Minibinder design against a cyanobacterial (2Fe-2S)-binding protein

The target is a (2Fe-2S)-binding protein from Cyanobacteriota. Its site consists mainly of a loop rich in glycine and cysteine, with backbone available for hydrogen bonding, and a neighbouring helix that carries both acidic and hydrophobic side chains.

Target sequence: MTFQHPSSSPSPSSPSSHPPISPSISLHFPNTDYPAIAVDPHQPLYANLTLHNSPILFGCRTGICGTCLVAATGDMLSADADEQEVLDILAPHCPTVRLACQIHAIGDLTLTPLQQNPS

Starting binder sequence: PSREEIEELILEIKQIEIAIKRIEEIMRMMERTGLVKKHPRLFERMRRTKLEMRREYEELLEELKRMLQQ

The predicted pose of the binder on its target:
């Protein structure tokens, strides 16, 4: 039989395909006055974060300038090789530090901006 | 132009200025510590990005000047 075999489908072993609706995730900013915010994980963080709703500053958004450095915990993809090269220079020995503009969130995140130094 | 539009533009200009200063600081640090030789392509990306952001900065300043003249 070709496709219409409704009764004994061998579904479970395979990882499930992408769900039809992108669930939101929560971003938390502890030790700040910013409440948690729900965002679409398929968008870069800077698409939904502003100076009004988040303590994170964004600059180049290309993973170079370090303006968006955060300590990040939660469910996210690992930094790619280009981001890691920048992190090795800007935050050596700091395993939880990421460039927020480059984070691909999978689930909820806790984000703490590193101290933006003086202007 | 509304006051809100002017304030948003000023904030955007400030964010770009901060990012340019950070790139410059990083590039100077890489030069002082010999990291340019270890990361030549990253250093060139930083140089290019700084130039692009300076151009954007100047465009936003011109936009602000136009808004203030009305």
């Amino acid at each position: 039989m070709t496709f219409q075999h409704p009764s004994s489908s061998p579904s479970p072993s395979s990882p499930s395909s992408h769900p039809p609706i992108s669930p939101s995730i929560s971003l938390h900013f502890p030790n700040t006055d910013y409440p948690a915010i729900a965002v679409d994980p398929h968008q870069p963080l800077y698409a939904n974060l502003t100076l009004h709703n988040s303590p994170i500053l964004f600059g180049c958004r290309t993973g170079i300038c370090g303006t968006c450095l955060v300590a990040a915990t939660g469910d996210m993809l690992s930094a790619d090789a280009d981001e890691q090269e920048v992190l090795d220079i800007l935050a050596p020995h700091c395993p939880t530090v990421r460039l927020a503009c480059q984070i691909h969130a999978i689930g909820d995140l806790t984000l703490t901006p590193l101290q933006q130094n003086p202007s | 132009p509304s006051r809100e539009e002017i304030e948003e533009l000023i904030l955007e200009i400030k964010q770009i200025e901060i990012a340019i200063k950070r790139i410059e600081e990083i590039m100077r640090m890489m030069e002082r510590t010999g990291l340019v030789k270890k990361h030549p392509r990253l250093f060139e990306r930083m140089r290019r990005t700084k130039l692009e952001m300076r151009r954007e900065y100047e465009e936003l300043l011109e936009e602000l000047k136009r808004m203030l003249q009305q």

None of these binders has been made or assayed; all structures and binding effects are predictions.

The 70-residue binder meets the target with two helices. On helix 1, L11 and Q15 lie against target L51, A19 against target G59, and I23 against target C65. Binder I26 spans target C65 and L90, while M30, the loop residue H39 and L42 of helix 2 cover target E85, V86 and I89. Further along helix 2, R45 and M46 meet target I64, and M53 meets target C60.

Each round makes substitutions in the best binder so far, called the reference, and is compared with it. Substitutions carry forward only when the variant becomes the new reference.

Round 1. With L11V and I23P, predicted affinity falls. The shorter valine only grazes target L51, and although proline still meets target C65, binder A19 loses its contact with target G59. Proline lacks a backbone amide hydrogen and may distort helix 1, but its effect cannot be separated from that of the valine.

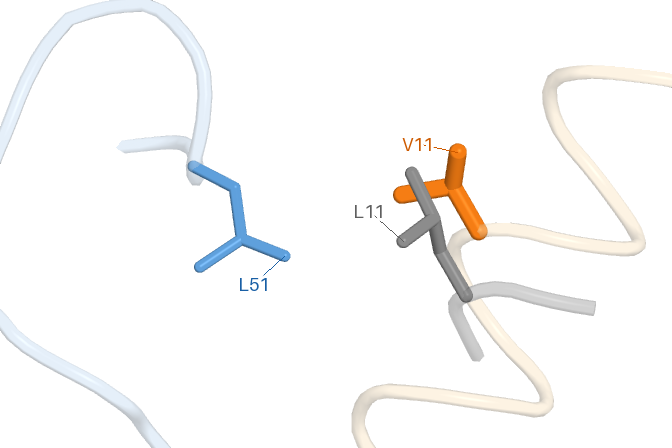
L11V beside target L51, with the old side chain in gray, the new one in orange and the target in blue. In every panel, a dashed line is a polar contact in that particular model; a bond that most other predictions lack is treated as absent in the text.

Round 2. E4R and I26T strengthen the modelled interaction, and this variant becomes the reference. Arginine brushes target H52, where glutamate had no stable contact. Threonine keeps target L90 but gives up C65. Elsewhere, binder R22 gains a hydrogen bond to the backbone of target G66, and binder M53 reaches target G59. The smaller, more polar residue at 26 may let helix 1 settle against the loop, though neither substitution is tried alone.

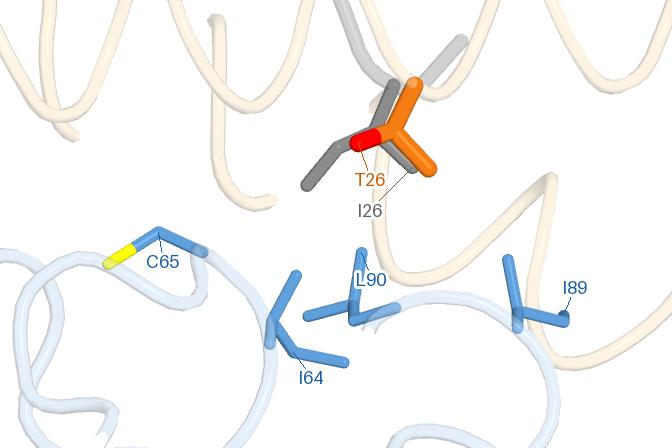
I26T with target I64, C65, I89 and L90.

Round 3. The reversion T26I, together with H39K, greatly reduces predicted binding. Isoleucine regains target C65, and lysine replaces histidine's hydrogen bond and packing at target E85 with a salt bridge. Meanwhile binder L42 leaves target V86, and binder Q15 loses the hydrogen bond it makes in the reference to the backbone of target F58. The new charge pair apparently does not make up for these losses.

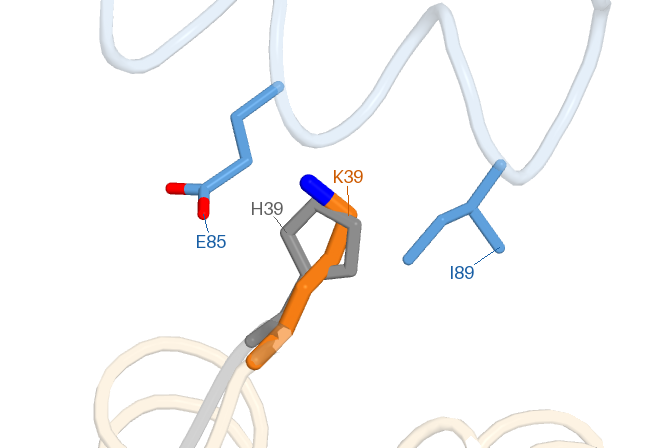
H39K with target E85 and I89.

Round 4. M46W and M53F put two aromatic rings on helix 2, and predicted affinity falls sharply. Tryptophan keeps methionine's contact with target I64, bonds to its backbone and extends to I89 and L90. Phenylalanine meets target G59 and C60 as before, while binder A19 loses target C65. The mostly added contacts do not explain the result, though the rings may be too bulky here.

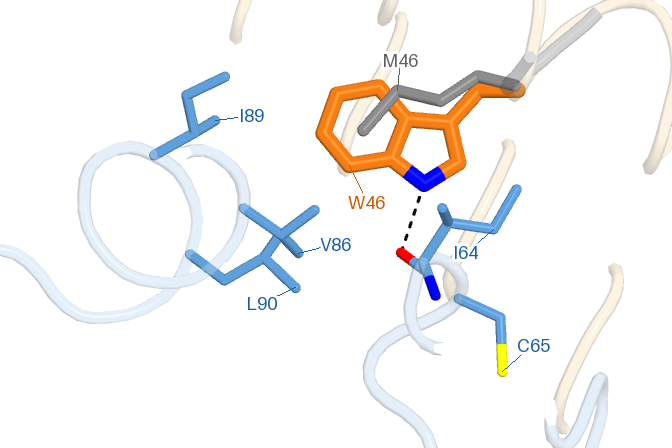
M46W among target I64, C65, V86, I89 and L90.

Round 5. After A19D and R45E, the modelled interaction is much weaker. Aspartate trades alanine's contact with target C65 for a hydrogen bond to T67, and glutamate stays against target I64. Binder Q15 and R22 both lose their bonds to the target backbone. A plausible cost is burying a charged group against the loop where only a methyl group sat.

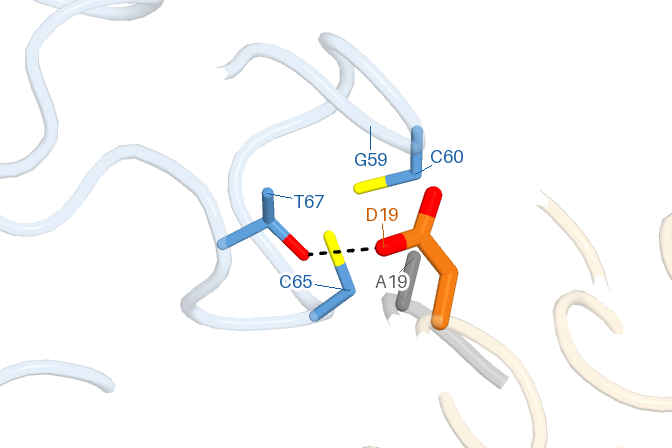
A19D with target G59, C60, C65 and T67.

Round 6. R4I and M53L leave predicted binding essentially unchanged, so the reference stays. Position 4 loses its glancing contact with target H52, and leucine holds target C60 without reaching G59. Unless the two effects cancel, neither lost contact matters much, which points tentatively to I26T as the more useful part of round 2.

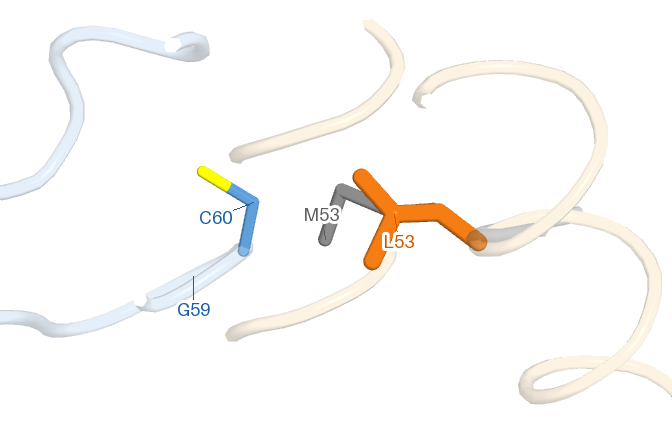
M53L beside target G59 and C60.

Round 7. Q15V, A19H, T26F and R45T bring a large fall in predicted affinity. Valine gives up glutamine's contacts with target L51 and L57 and its bond to the F58 backbone. Histidine bonds to the backbone of target G59, phenylalanine spreads over target I64, V86, I89 and L90, and threonine retains I64. Binder R22 and M30 lose target G66 and I89 respectively, suggesting that the new rings gain contacts at their neighbours' expense.

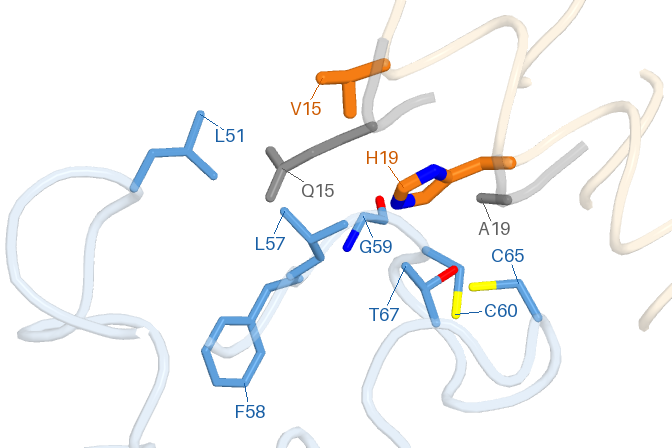
A19H and Q15V with target L51, L57, F58, G59, C60, C65 and T67.

Round 8. With R4T, I23V, M30P and R45F, predicted binding is greatly reduced. In the reference these positions touch target H52, C65, I89 and I64 respectively, but the variant cannot be placed reliably on the target, so its contacts are unknown. Disruption of helix 1 by proline is one possible cause.

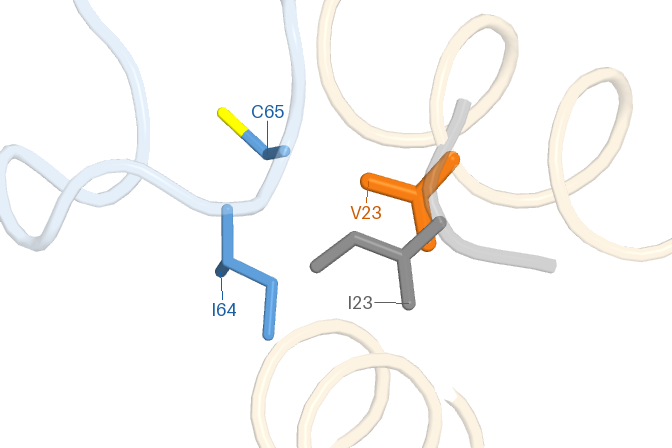
I23V with target I64 and C65.

Round 9. R22L and I23W make the modelled interaction far weaker. Leucine touches target T67 and Q115 but loses arginine's packing and hydrogen bond at G66. Tryptophan extends beyond isoleucine's contact with target C65 to C60 and I64, bonding to the latter's backbone. The large ring may crowd the loop, or the loss of G66 may be costly; this pair cannot distinguish the two.

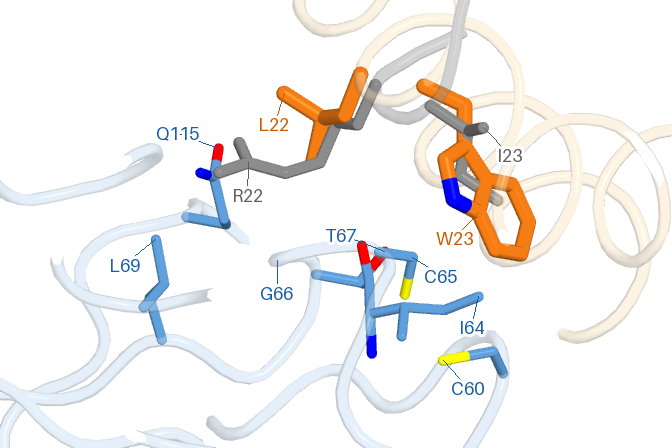
R22L and I23W with target C60, I64, C65, G66, T67 and Q115.

Round 10. When A19Y and T26F are combined, predicted affinity drops steeply. Position 19 moves from target C65 to F58 and G59, with tyrosine bonding to the F58 backbone, and phenylalanine again covers the hydrophobic patch around target L90. The binder shifts on the target, and its Q15 and R22 lose their bonds to the loop backbone. The likely reading is that these rings do not fit the original arrangement.

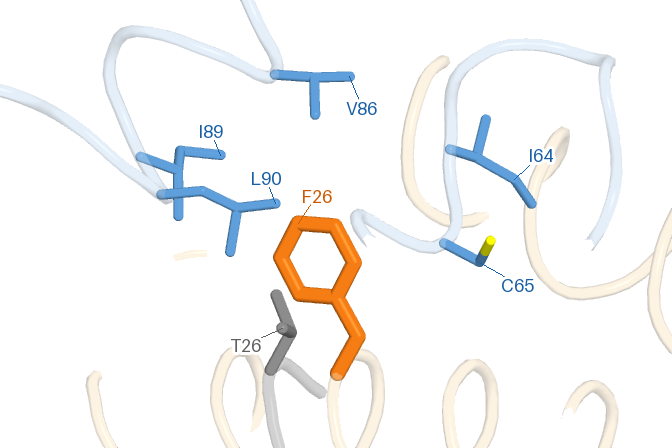
T26F among target I64, C65, V86, I89 and L90.

Round 11. R4K, I18L, I23V and H39F reduce predicted binding. Phenylalanine rests against target E85 and I89 as histidine did, but cannot hydrogen bond to the glutamate. Valine keeps target C65, while positions 4 and 18 lose their faint contacts. Binder R22 also loses its bond to target G66, so lost polar contacts may contribute to the decline.

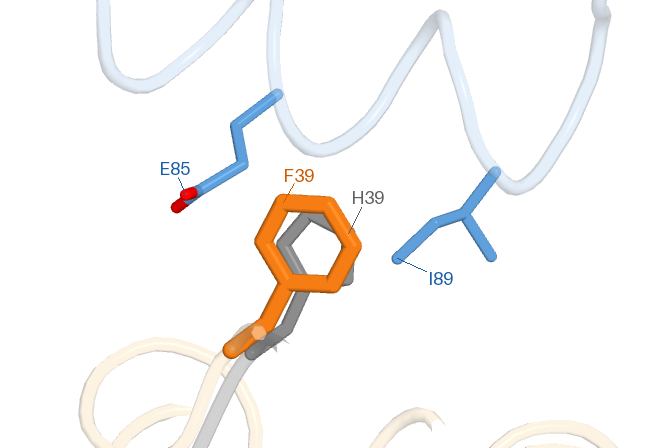
H39F beside target E85 and I89.

Round 12. With R4N and T26M, the modelled interaction gets weaker. Asparagine has no lasting contact with the target, and methionine touches target C65 as well as L90, much as the original isoleucine did. Binder Q15 and R22 lose their bonds to the loop backbone. Since losing the H52 contact is tolerated in round 6, the larger residue at 26 is the likelier cause.

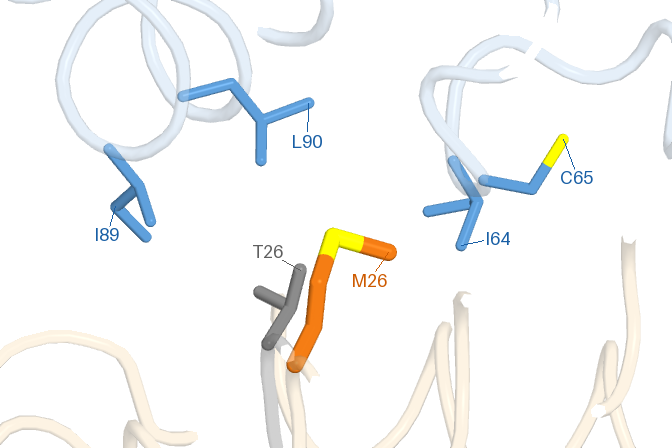
T26M with target I64, C65, I89 and L90.

Round 13. L11N and R45S leave predicted affinity about level and are not carried forward. Asparagine still lies against target L51, whereas serine keeps only a trace of arginine's contact with target I64. Binder M53 slips off target G59. Both substituted positions appear able to take a small polar residue, which suggests that their original side chains contribute little.

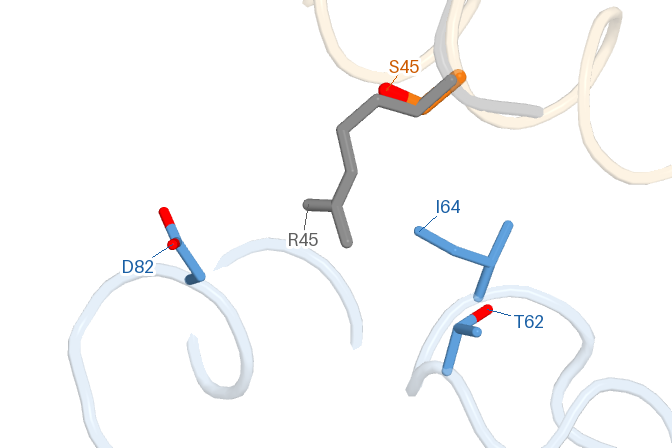
R45S with target T62, I64 and D82.

Round 14. L11F, A19V, R22Y and M46Q reduce predicted binding by a wide margin. Phenylalanine and glutamine keep the contacts with target L51 and I64. Valine adds target L57, G59 and T67 to alanine's C65, and tyrosine trades target G66 for Q115. On the binder, Q15 loses its bond to target F58. Even valine may be too large at 19, although the other substitutions could share the cost.

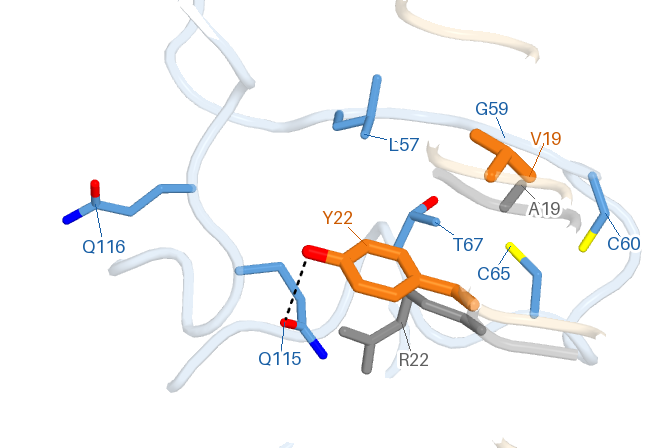
R22Y and A19V with target L57, G59, C60, C65, T67 and Q115.

Round 15. Following L11W, I23V, T26V and M30Y, predicted affinity is far lower. The aromatic residues keep target L51 and I89, but V23 only skims the loop, and position 26 switches from target L90 to C65. Binder R45 and T49 gain hydrogen bonds to target T62, while binder Q15 and R22 lose theirs to F58 and G66. Helix 1 seems to sit less well against the loop.

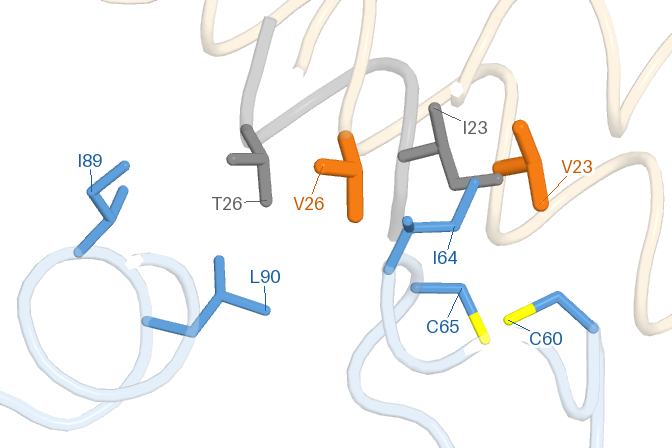
T26V and I23V with target C60, I64, C65, I89 and L90.

Round 16. E8H, I18V, I23V and M30A weaken the modelled interaction greatly. Alanine no longer reaches target I89, and position 8 loses its slight contact with target H52. The two valines keep roughly the contacts of the isoleucines they replace. Trimming three hydrophobic side chains probably leaves less surface buried, even though binder L42 picks up target I64 and I89.

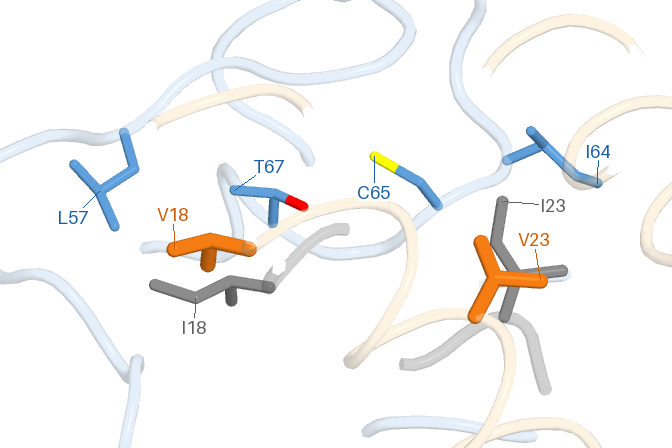
I18V and I23V with target L57, I64, C65 and T67.

Round 17. With L42R and M53F, predicted binding is much reduced. Arginine keeps leucine's contacts with target E85 and V86, adds I64 and I89, forms a salt bridge with E85 and bonds to the D82 backbone. Phenylalanine retains only target C60, and binder R22 sits less closely against target G66. The contacts explain little here; partly burying a charge, or fitting a rigid ring at 53, may outweigh the gains.

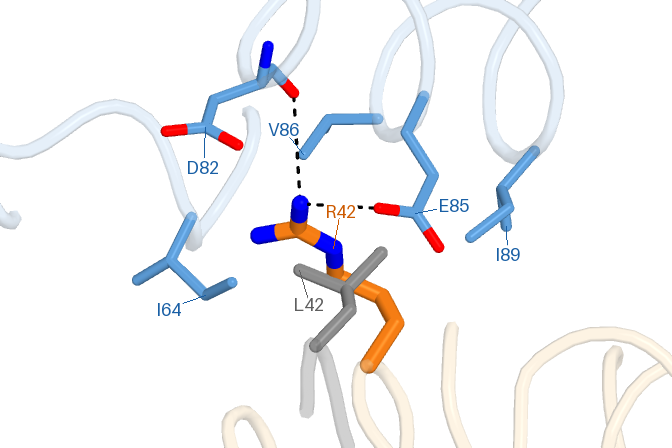
L42R among target I64, D82, E85, V86 and I89.

Round 18. With E8D, E12R, A19G and R22M, predicted affinity rises, and the variant becomes the reference. Position 12, previously without a stable contact, now bonds to the backbone of target F58 and G59, despite the like charge of target R61 nearby. Methionine gives up arginine's hydrogen bond but stays against target G66 and T67 and adds Q115. Glycine lightly touches target C65 and T67, and position 8 leaves target H52. Binder K14 gains target P118, and binder M53 gains C65. The new backbone bonds and reduced bulk at 19 may both help, but no substitution is isolated.

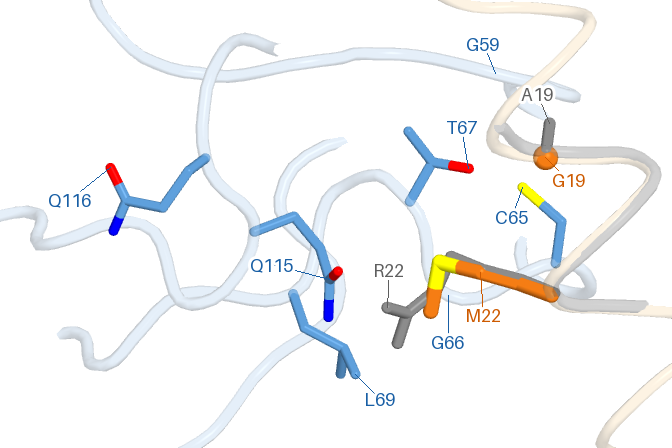
R22M and A19G with target G59, C65, G66, T67 and Q115.

The best design is the round 18 variant, which carries E4R, E8D, E12R, A19G, R22M and I26T. Its predicted binding is greatly improved over the start, and its interface is modelled with confidence.

Final binder sequence: PSRREIEDLILRIKQIEIGIKMIEETMRMMERTGLVKKHPRLFERMRRTKLEMRREYEELLEELKRMLQQ

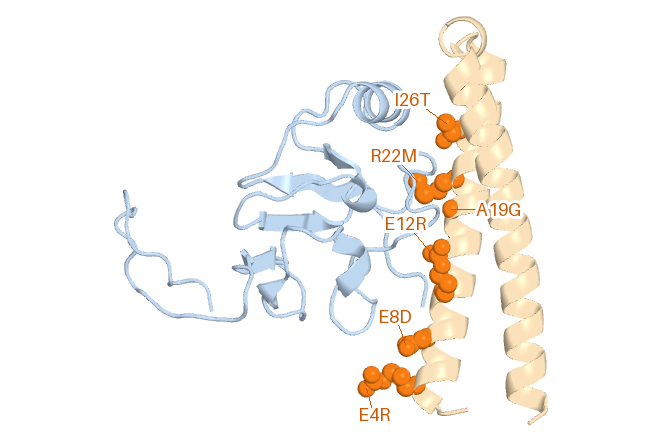
The whole final complex, with the target in pale blue, the binder in pale orange and the side chains that differ from the start as orange spheres.

The predictions favor a binder that hydrogen bonds to the target's loop backbone and covers the nearby hydrophobic surface with side chains of moderate size. Because every round combines substitutions, the preferences at single positions are inferences. Long polar side chains suit binder positions 12 and 15, where arginine and glutamine engage the backbone around target F58; every variant that loses the glutamine's bond has lower predicted affinity. Position 19 favors glycine or alanine, and position 26 a threonine against target L90. At 22, arginine and methionine both lie along target G66 and T67, so a hydrogen bond there appears optional.

The rest of the favored interface rests on binder I23 against target C65, M30 against I89, L42 against V86, M46 against I64, and methionine or leucine at 53 against C60. Binder H39 supplies both packing and a hydrogen bond at target E85. Positions 4, 11 and 45 seem more forgiving. The predictions argue against proline in helix 1, anything larger than alanine at 19, trimming the hydrophobic residues at 23 and 30, and aromatic rings at 22, 23, 26, 30, 46 or 53. Added contacts alone are a poor guide at this site: variants with bulky new rings or a salt bridge to target E85 can touch more of the target and still have weaker predicted binding.